The target is the PH domain of rat Arf-GAP with dual PH domain-containing protein 2. Its site is a loop of mixed hydrophobic and acidic residues, together with the neighbouring strands.

Target sequence: NYLKQGFMEKTGPKHREPFKKRWFALDPQERRLLYYKNPLDAFEQGQVFLGSNEQGYEVWEGLPQGIRGNRWKVGLTVITPERKFVFTCPTEKEQREWLESLRGVLS

Starting minibinder, 77 residues: MSKKLYRAGVAVETKDGKILRKKQFILAKDDEEALKKLEKVLVKMVSDYLGVPESANGLYNDKGDPVYAINLEIEEQ

This is the structural model for those sequences.
């Protein structure tokens, strides 16, 4: 079962493309943040593996310097050894819930 | 006749707003047979989640719109 699901927007790996809306599902058992183009798609468009803080994985509140969201202005950044993943959330409530849930998987 | 291996995925939104998903491989002779099997999987998923008897009604909202999807891909032969 998923710990949390909902819409966020994400940008591409170089943070140059427009933020696009995706449905996210957090699987704590598989340690994956899955994302889908549509909520009822059965196959994910992609995923983010979530290792431990000891392995260099972190989640930070907010967006990296110089990066601004499209529709939504608050968000979070997942730090991995390979890259940063940047997400925006529709509300501050969703932002806090995603942060809490993601930190729970990373700890 | 000969059966094909399908890589299948299903998703359904329950009345409490949760989305249930399942992926599996199935053997079926054609798309029609595969779809019938996957509709039964969806009905059971909803029934198990809500704790109610199996019913196709769980695949539709109060307006009668379907709230599920089925994705099928044939695996390499």
């Amino acid at each position: 079962n998923y710990l949390k699901q909902g819409f966020m927007e994400k940008t591409g790996p170089k943070h140059r493309e427009p933020f696009k809306k995706r449905w996210f599902a957090l699987d704590p058992q598989e340690r994956r943040l899955l994302y889908y183009k549509n909520p009822l798609d059965a196959f994910e468009q992609g995923q983010v593996f979530l290792g431990s803080n000891e392995q260099g994985y972190e989640v930070w509140e907010g967006l990296p310097q110089g990066i601004r969201g499209n529709r939504w202005k608050v968000g979070l950044t997942v730090i991995t050894p390979e890259r940063k993943f940047v997400f925006t959330c529709p509300t501050e409530k969703e932002q806090r819930e995603w942060l809490e849930s993601l930190r729970g998987v990373l700890s | 006749m000969s059966k094909k291996l399908y890589r299948a995925g299903v998703a359904v939104e329950t009345k409490d707003g949760k989305i249930l998903r399942k992926k599996q491989f199935i053997l079926a002779k054609d798309d029609e047979e595969a779809l019938k099997k996957l509709e039964k999987v969806l009905v059971k998923m909803v029934s198990d989640y809500l704790g109610v008897p199996e019913s196709a009604n769980g695949l539709y909202n109060d307006k009668g719109d379907p709230v599920y999807a089925i994705n099928l891909e044939i695996e390499e032969q």

All structures here are computer models, and effects on binding are predicted from them, not measured.

Three binder strands face the site. On the first, R7 rests against target F43 and A11 against target L40. On the second, I19 meets target Q5, W23 and P39, R21 reaches the loop backbone, and K23 forms a salt bridge with target E44. On the third, A69 and N71 lie against the loop.

Tell me if G9N compromises binding. Yes, predicted binding is compromised. Binder G9, on the first strand, only grazes target A42 and F43, and with asparagine there the model finds no reliable arrangement of the complex. There may be too little room for a side chain.

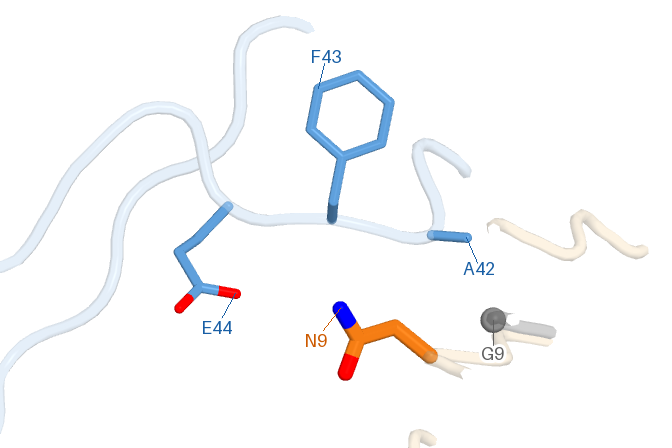
G9N beside target A42, F43 and E44, with the old residue gray, the new one orange and the target's residues blue. In every panel, a dashed line is a polar contact in that particular model; the text follows the consensus of the predictions, so the two can differ.

Does the E73Q design bind less well than the incumbent? No, it is predicted to bind far better, and becomes the incumbent. Binder E73, on the third strand, has no stable target contact, whereas glutamine hydrogen-bonds to the backbone of target A42 and lies against A42 and F43. Binder N71 shifts its hydrogen bond from target A42 to the L40 backbone, and binder E75 meets target F43, although the R21 bond to target Q5 and the A69 contact are lost. The amide supplies a hydrogen-bond donor and removes a negative charge near an acidic loop, and either may help.

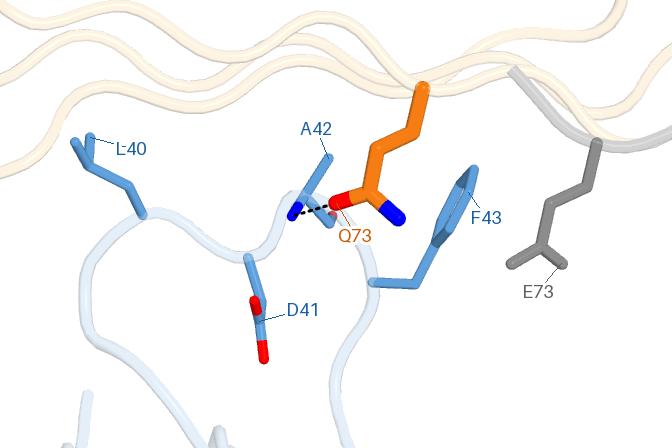
E73Q with target L40, D41, A42 and F43, the old binder superimposed on the new pose.

What is your best estimate: does E13D strengthen, weaken or preserve binding? It weakens it greatly, by this prediction. Binder E13, on the first strand, only brushes target L40, yet the shorter aspartate leaves no dependable pose. The contacts do not explain this, though aspartate generally suits strands less well.

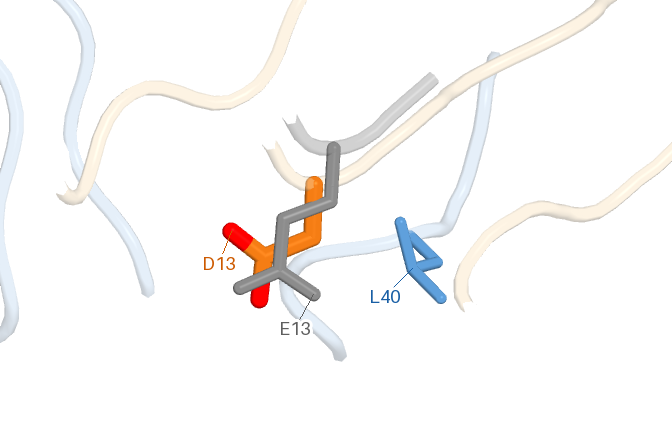
E13D next to target L40.

Tell me if R21H compromises binding. It doesn't; it strengthens predicted binding, and the edit is kept. Like arginine, histidine lies against target Y36 and hydrogen-bonds to the backbone of P39 and D41. It also packs against target Y2 and hydrogen-bonds to it, while binder E75 loses target F43. The compact polar ring seems well suited to engaging both tyrosines while holding the loop.

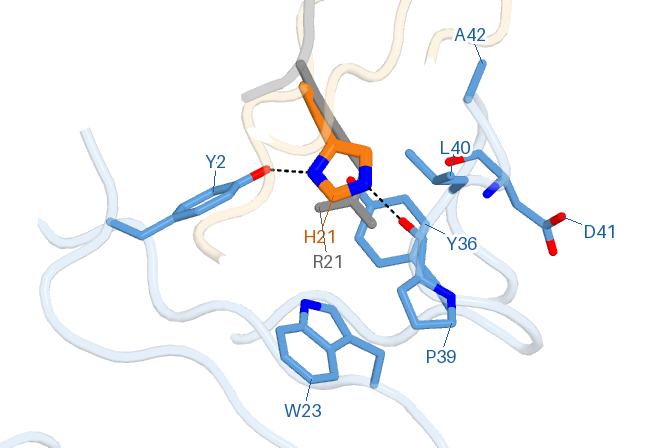
R21H among target Y2, W23, Y36, P39 and D41.

Does the R7V design bind less well than the incumbent? Yes, far less well in the model. Binder R7 lies against target F43, and with valine the binder cannot be placed with confidence. Valine is hydrophobic, but probably too short to replace arginine's long chain against the ring.

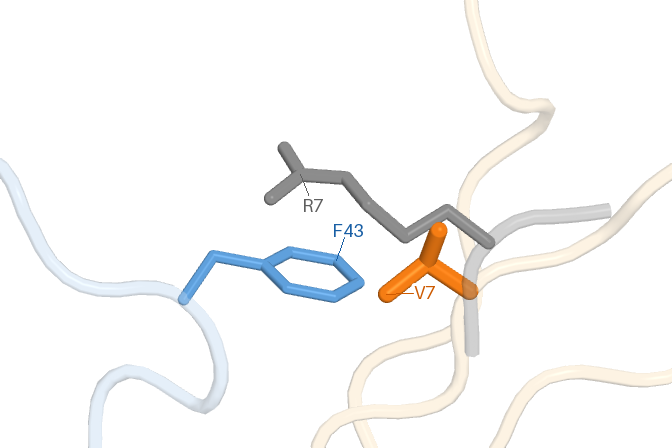
R7V near target F43, the variant overlaid on the earlier pose.

Could you estimate whether A8Y strengthens, weakens or preserves binding? It weakens it sharply, by this prediction. On the first strand, tyrosine makes no more than alanine's glancing contact with target F43. Binder N71 gains F43 but loses its bond to the target L40 backbone, and binder Q73 loses F43. The bulky ring may unsettle nearby contacts while adding little of its own.

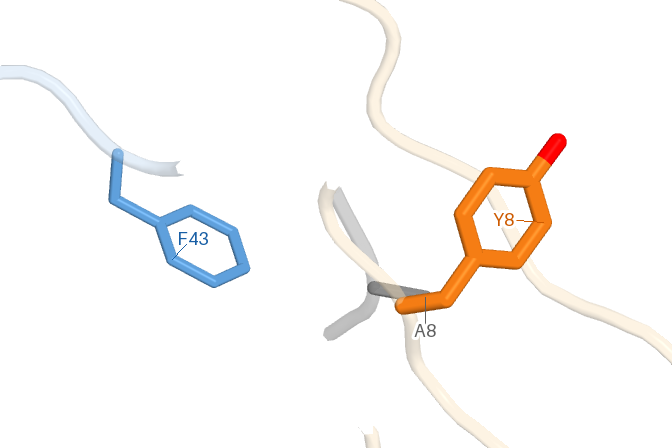
A8Y beside target F43.

Tell me if A11G compromises binding. It doesn't; modelled binding improves, and this design takes over, carrying E73Q and R21H with it. Alanine presses against target L40, whereas glycine only skims L40 and A42. Binder H21 gains a hydrogen bond to target Y36, while binder Q73 loses its contact with target F43. Removing the methyl group may let the loop settle more favorably against the sheet.

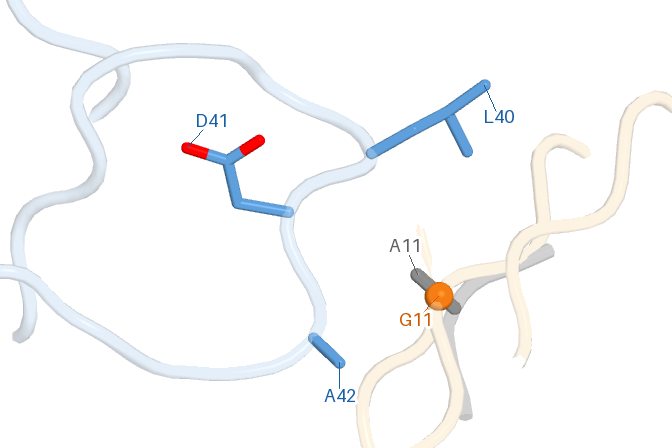
A11G with target L40, D41 and A42.

Does the A8I design bind less well than the incumbent? Yes, it is expected to bind far less well. Binder A8 hardly reaches target F43, but isoleucine yields no trustworthy pose. As with tyrosine, extra bulk may disturb the binder's own packing.

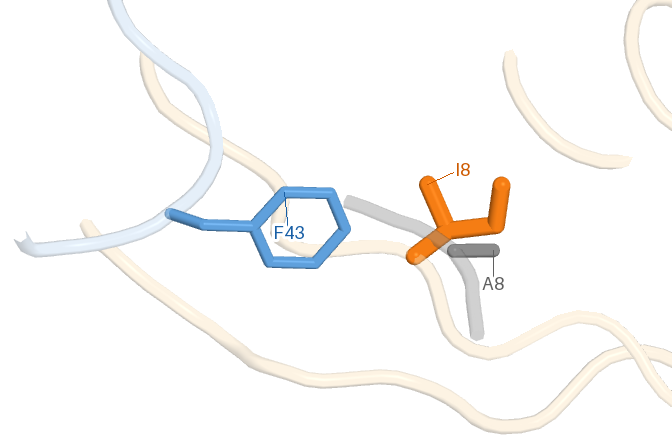
A8I near target F43, the variant overlaid on the earlier pose.

Would you expect I19L to strengthen, weaken or preserve binding? It weakens it greatly, as computed. Leucine retains isoleucine's backbone hydrogen bond to target Q5 and its packing against W23 and P39, and also reaches L40. Binder Q73 regains target F43, but binder H21 loses its bond to target Y36. Moving the side chain's branch point may spoil the fit, so added contacts need not mean a better design.

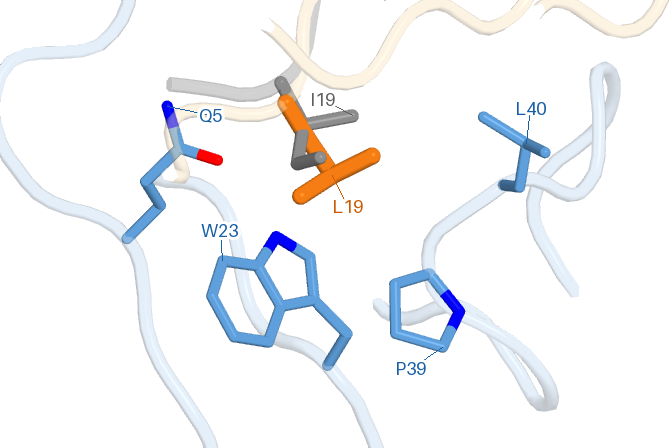
I19L among target Q5, W23, P39 and L40.

Tell me if I19K compromises binding. Yes, predicted binding is badly compromised. Where isoleucine covers target W23 and P39, lysine gives no convincing complex. A flexible, charged side chain is probably a poor match for this nonpolar patch.

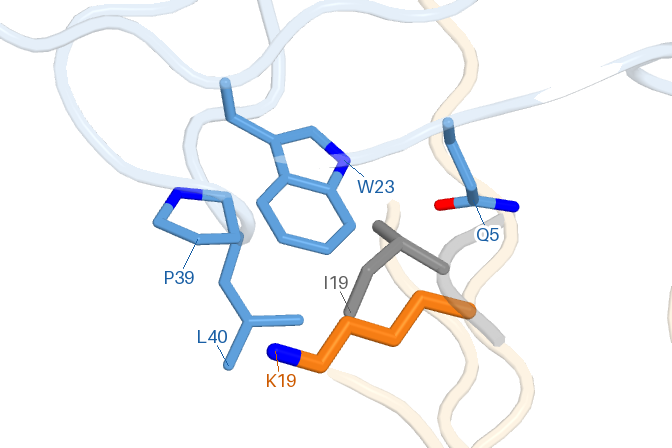
I19K with target Q5, W23, P39 and L40, the variant overlaid on the earlier pose.

Does the A8M design bind less well than the incumbent? Yes, less well, according to the prediction. Methionine, like alanine, only grazes target F43, and the other contacts are unchanged, so they offer no explanation. Aromatic, branched and flexible replacements have all lost to alanine, which suggests a limit on size.

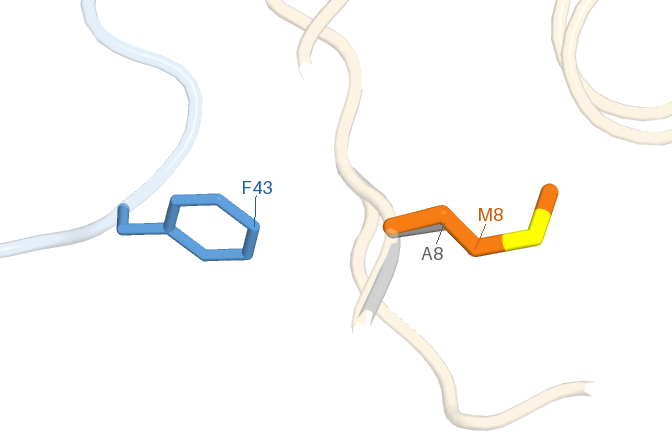
A8M next to target F43.

What is your best estimate: does H21R strengthen, weaken or preserve binding? It weakens it greatly, by this prediction. The restored arginine keeps the packing against target Y36 and the bonds to the P39 and D41 backbone, and adds a bond to Q5. Binder I19 also gains target L40, and binder Q73 gains target F43. These gains apparently cannot replace histidine's hydrogen bonds to both target tyrosines and its packing against Y2.

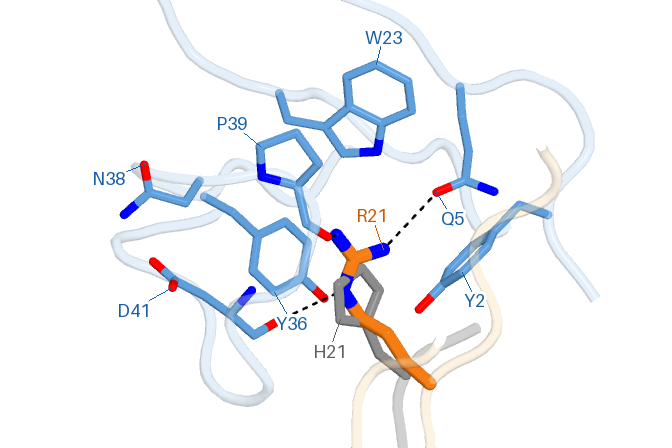
H21R among target Y2, Q5, Y36, P39 and D41.

Tell me if G9Q compromises binding. Yes, severely, in the model. Glycine sits just within reach of target A42 and F43, and glutamine leaves the binder's placement uncertain. This echoes asparagine and suggests that the loop needs the space glycine leaves open.

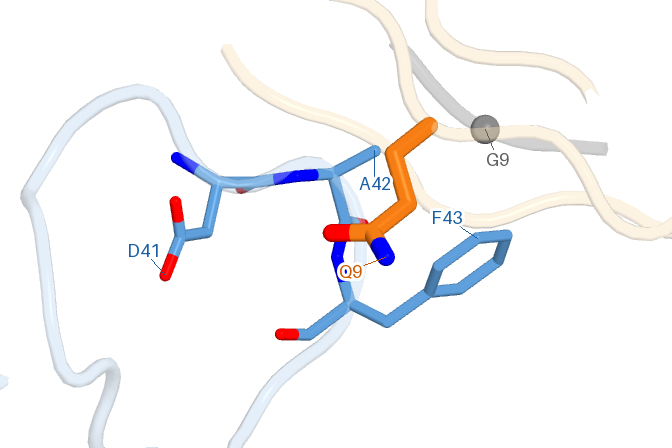
G9Q with target D41, A42 and F43, the variant overlaid on the earlier pose.

Does the H21A design bind less well than the incumbent? Yes, its predicted binding is far weaker, and no reliable pose emerges. A methyl group cannot reproduce histidine's hydrogen bonds to target Y2, Y36 and the loop backbone. Histidine's advantage over arginine is therefore unlikely to be smaller size alone.

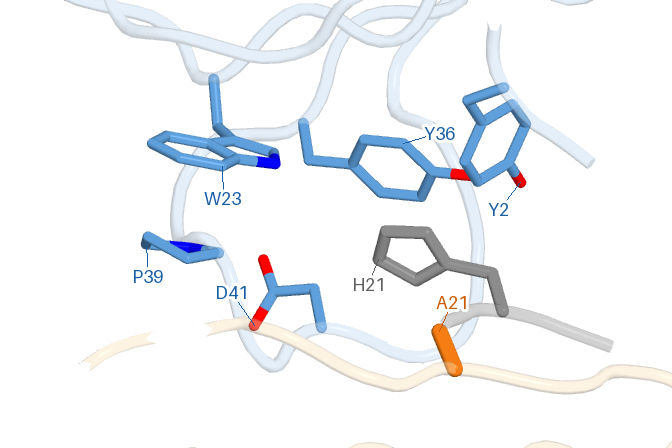
H21A among target Y2, W23, Y36, P39 and D41.

Could you estimate whether I19M strengthens, weakens or preserves binding? It weakens it sharply, as computed. Methionine keeps the contacts with target Q5, W23 and P39 and adds L40. Binder N71, however, leaves target L40 for F43, and both N71 and Q73 lose their hydrogen bonds to the target's loop. As with leucine, hydrophobicity seems insufficient without isoleucine's shape.

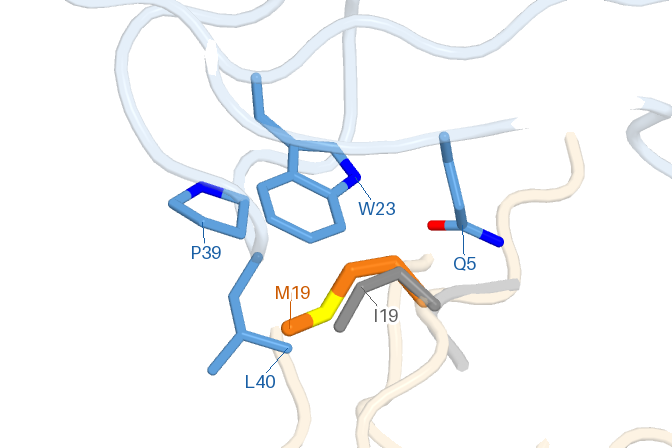
I19M beside target Q5, W23, P39 and L40.

Tell me if N71G compromises binding. Yes, predicted binding suffers. Binder N71 lies against target L40 and hydrogen-bonds to its backbone, whereas glycine makes no lasting contact. Binder Q73 also loses its hold on target A42, and binder H21 its bond to target Y36, so the asparagine may steady the interface beyond its own contacts.

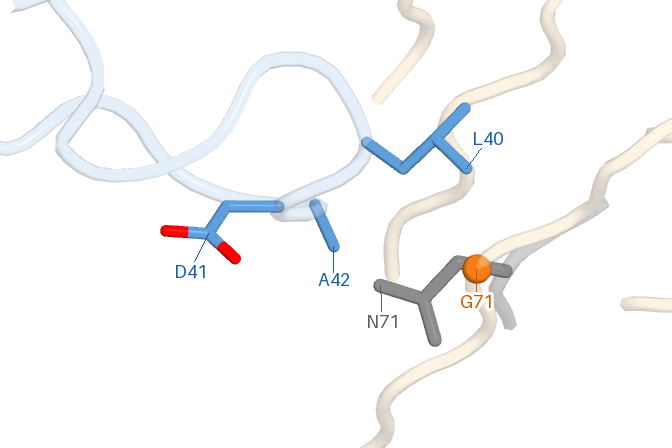
N71G with target L40, D41 and A42.

The best design overall carries E73Q, R21H and A11G. It is predicted to bind far better than the starting design, and its interface is modelled with confidence.

Final sequence: MSKKLYRAGVGVETKDGKILHKKQFILAKDDEEALKKLEKVLVKMVSDYLGVPESANGLYNDKGDPVYAINLQIEEQ

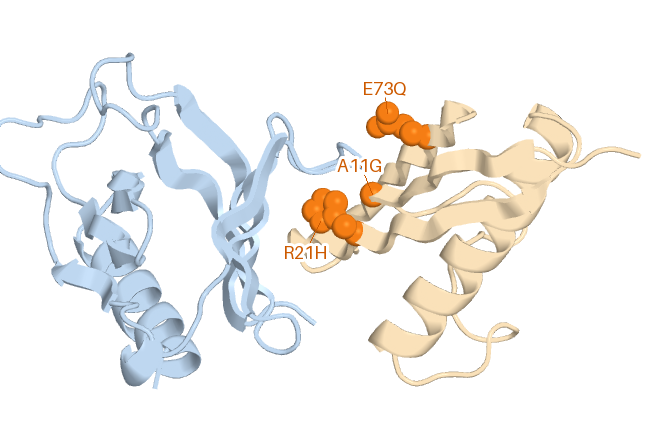
The whole final complex, with the target pale blue, the binder pale orange and the edits A11G, R21H and E73Q as orange spheres.

Against this target, the predictions favor a sheet that hydrogen-bonds to the loop backbone from P39 to A42 while covering the nonpolar side chains nearby. On the binder's second strand, position 19 calls for isoleucine, which fits against target W23 and P39 while its backbone bonds to Q5. Position 21 calls for histidine, which links target Y2 and Y36 with the loop. On the third strand, the neutral amides N71 and Q73 hold the backbone of target L40 and A42. The long side chains of binder R7 and K23 cover target F43. K23 also pairs with target E44, though it lies near the like-charged target R32 and no edit tests it.

The predictions also favor little bulk on the binder's first strand, with glycine at 9 and 11 and alanine at 8. They disfavor shortening binder R7 or E13, placing an acid at 73, stripping the side chain from 21 or 71, and replacing I19, even with a residue as similar as leucine.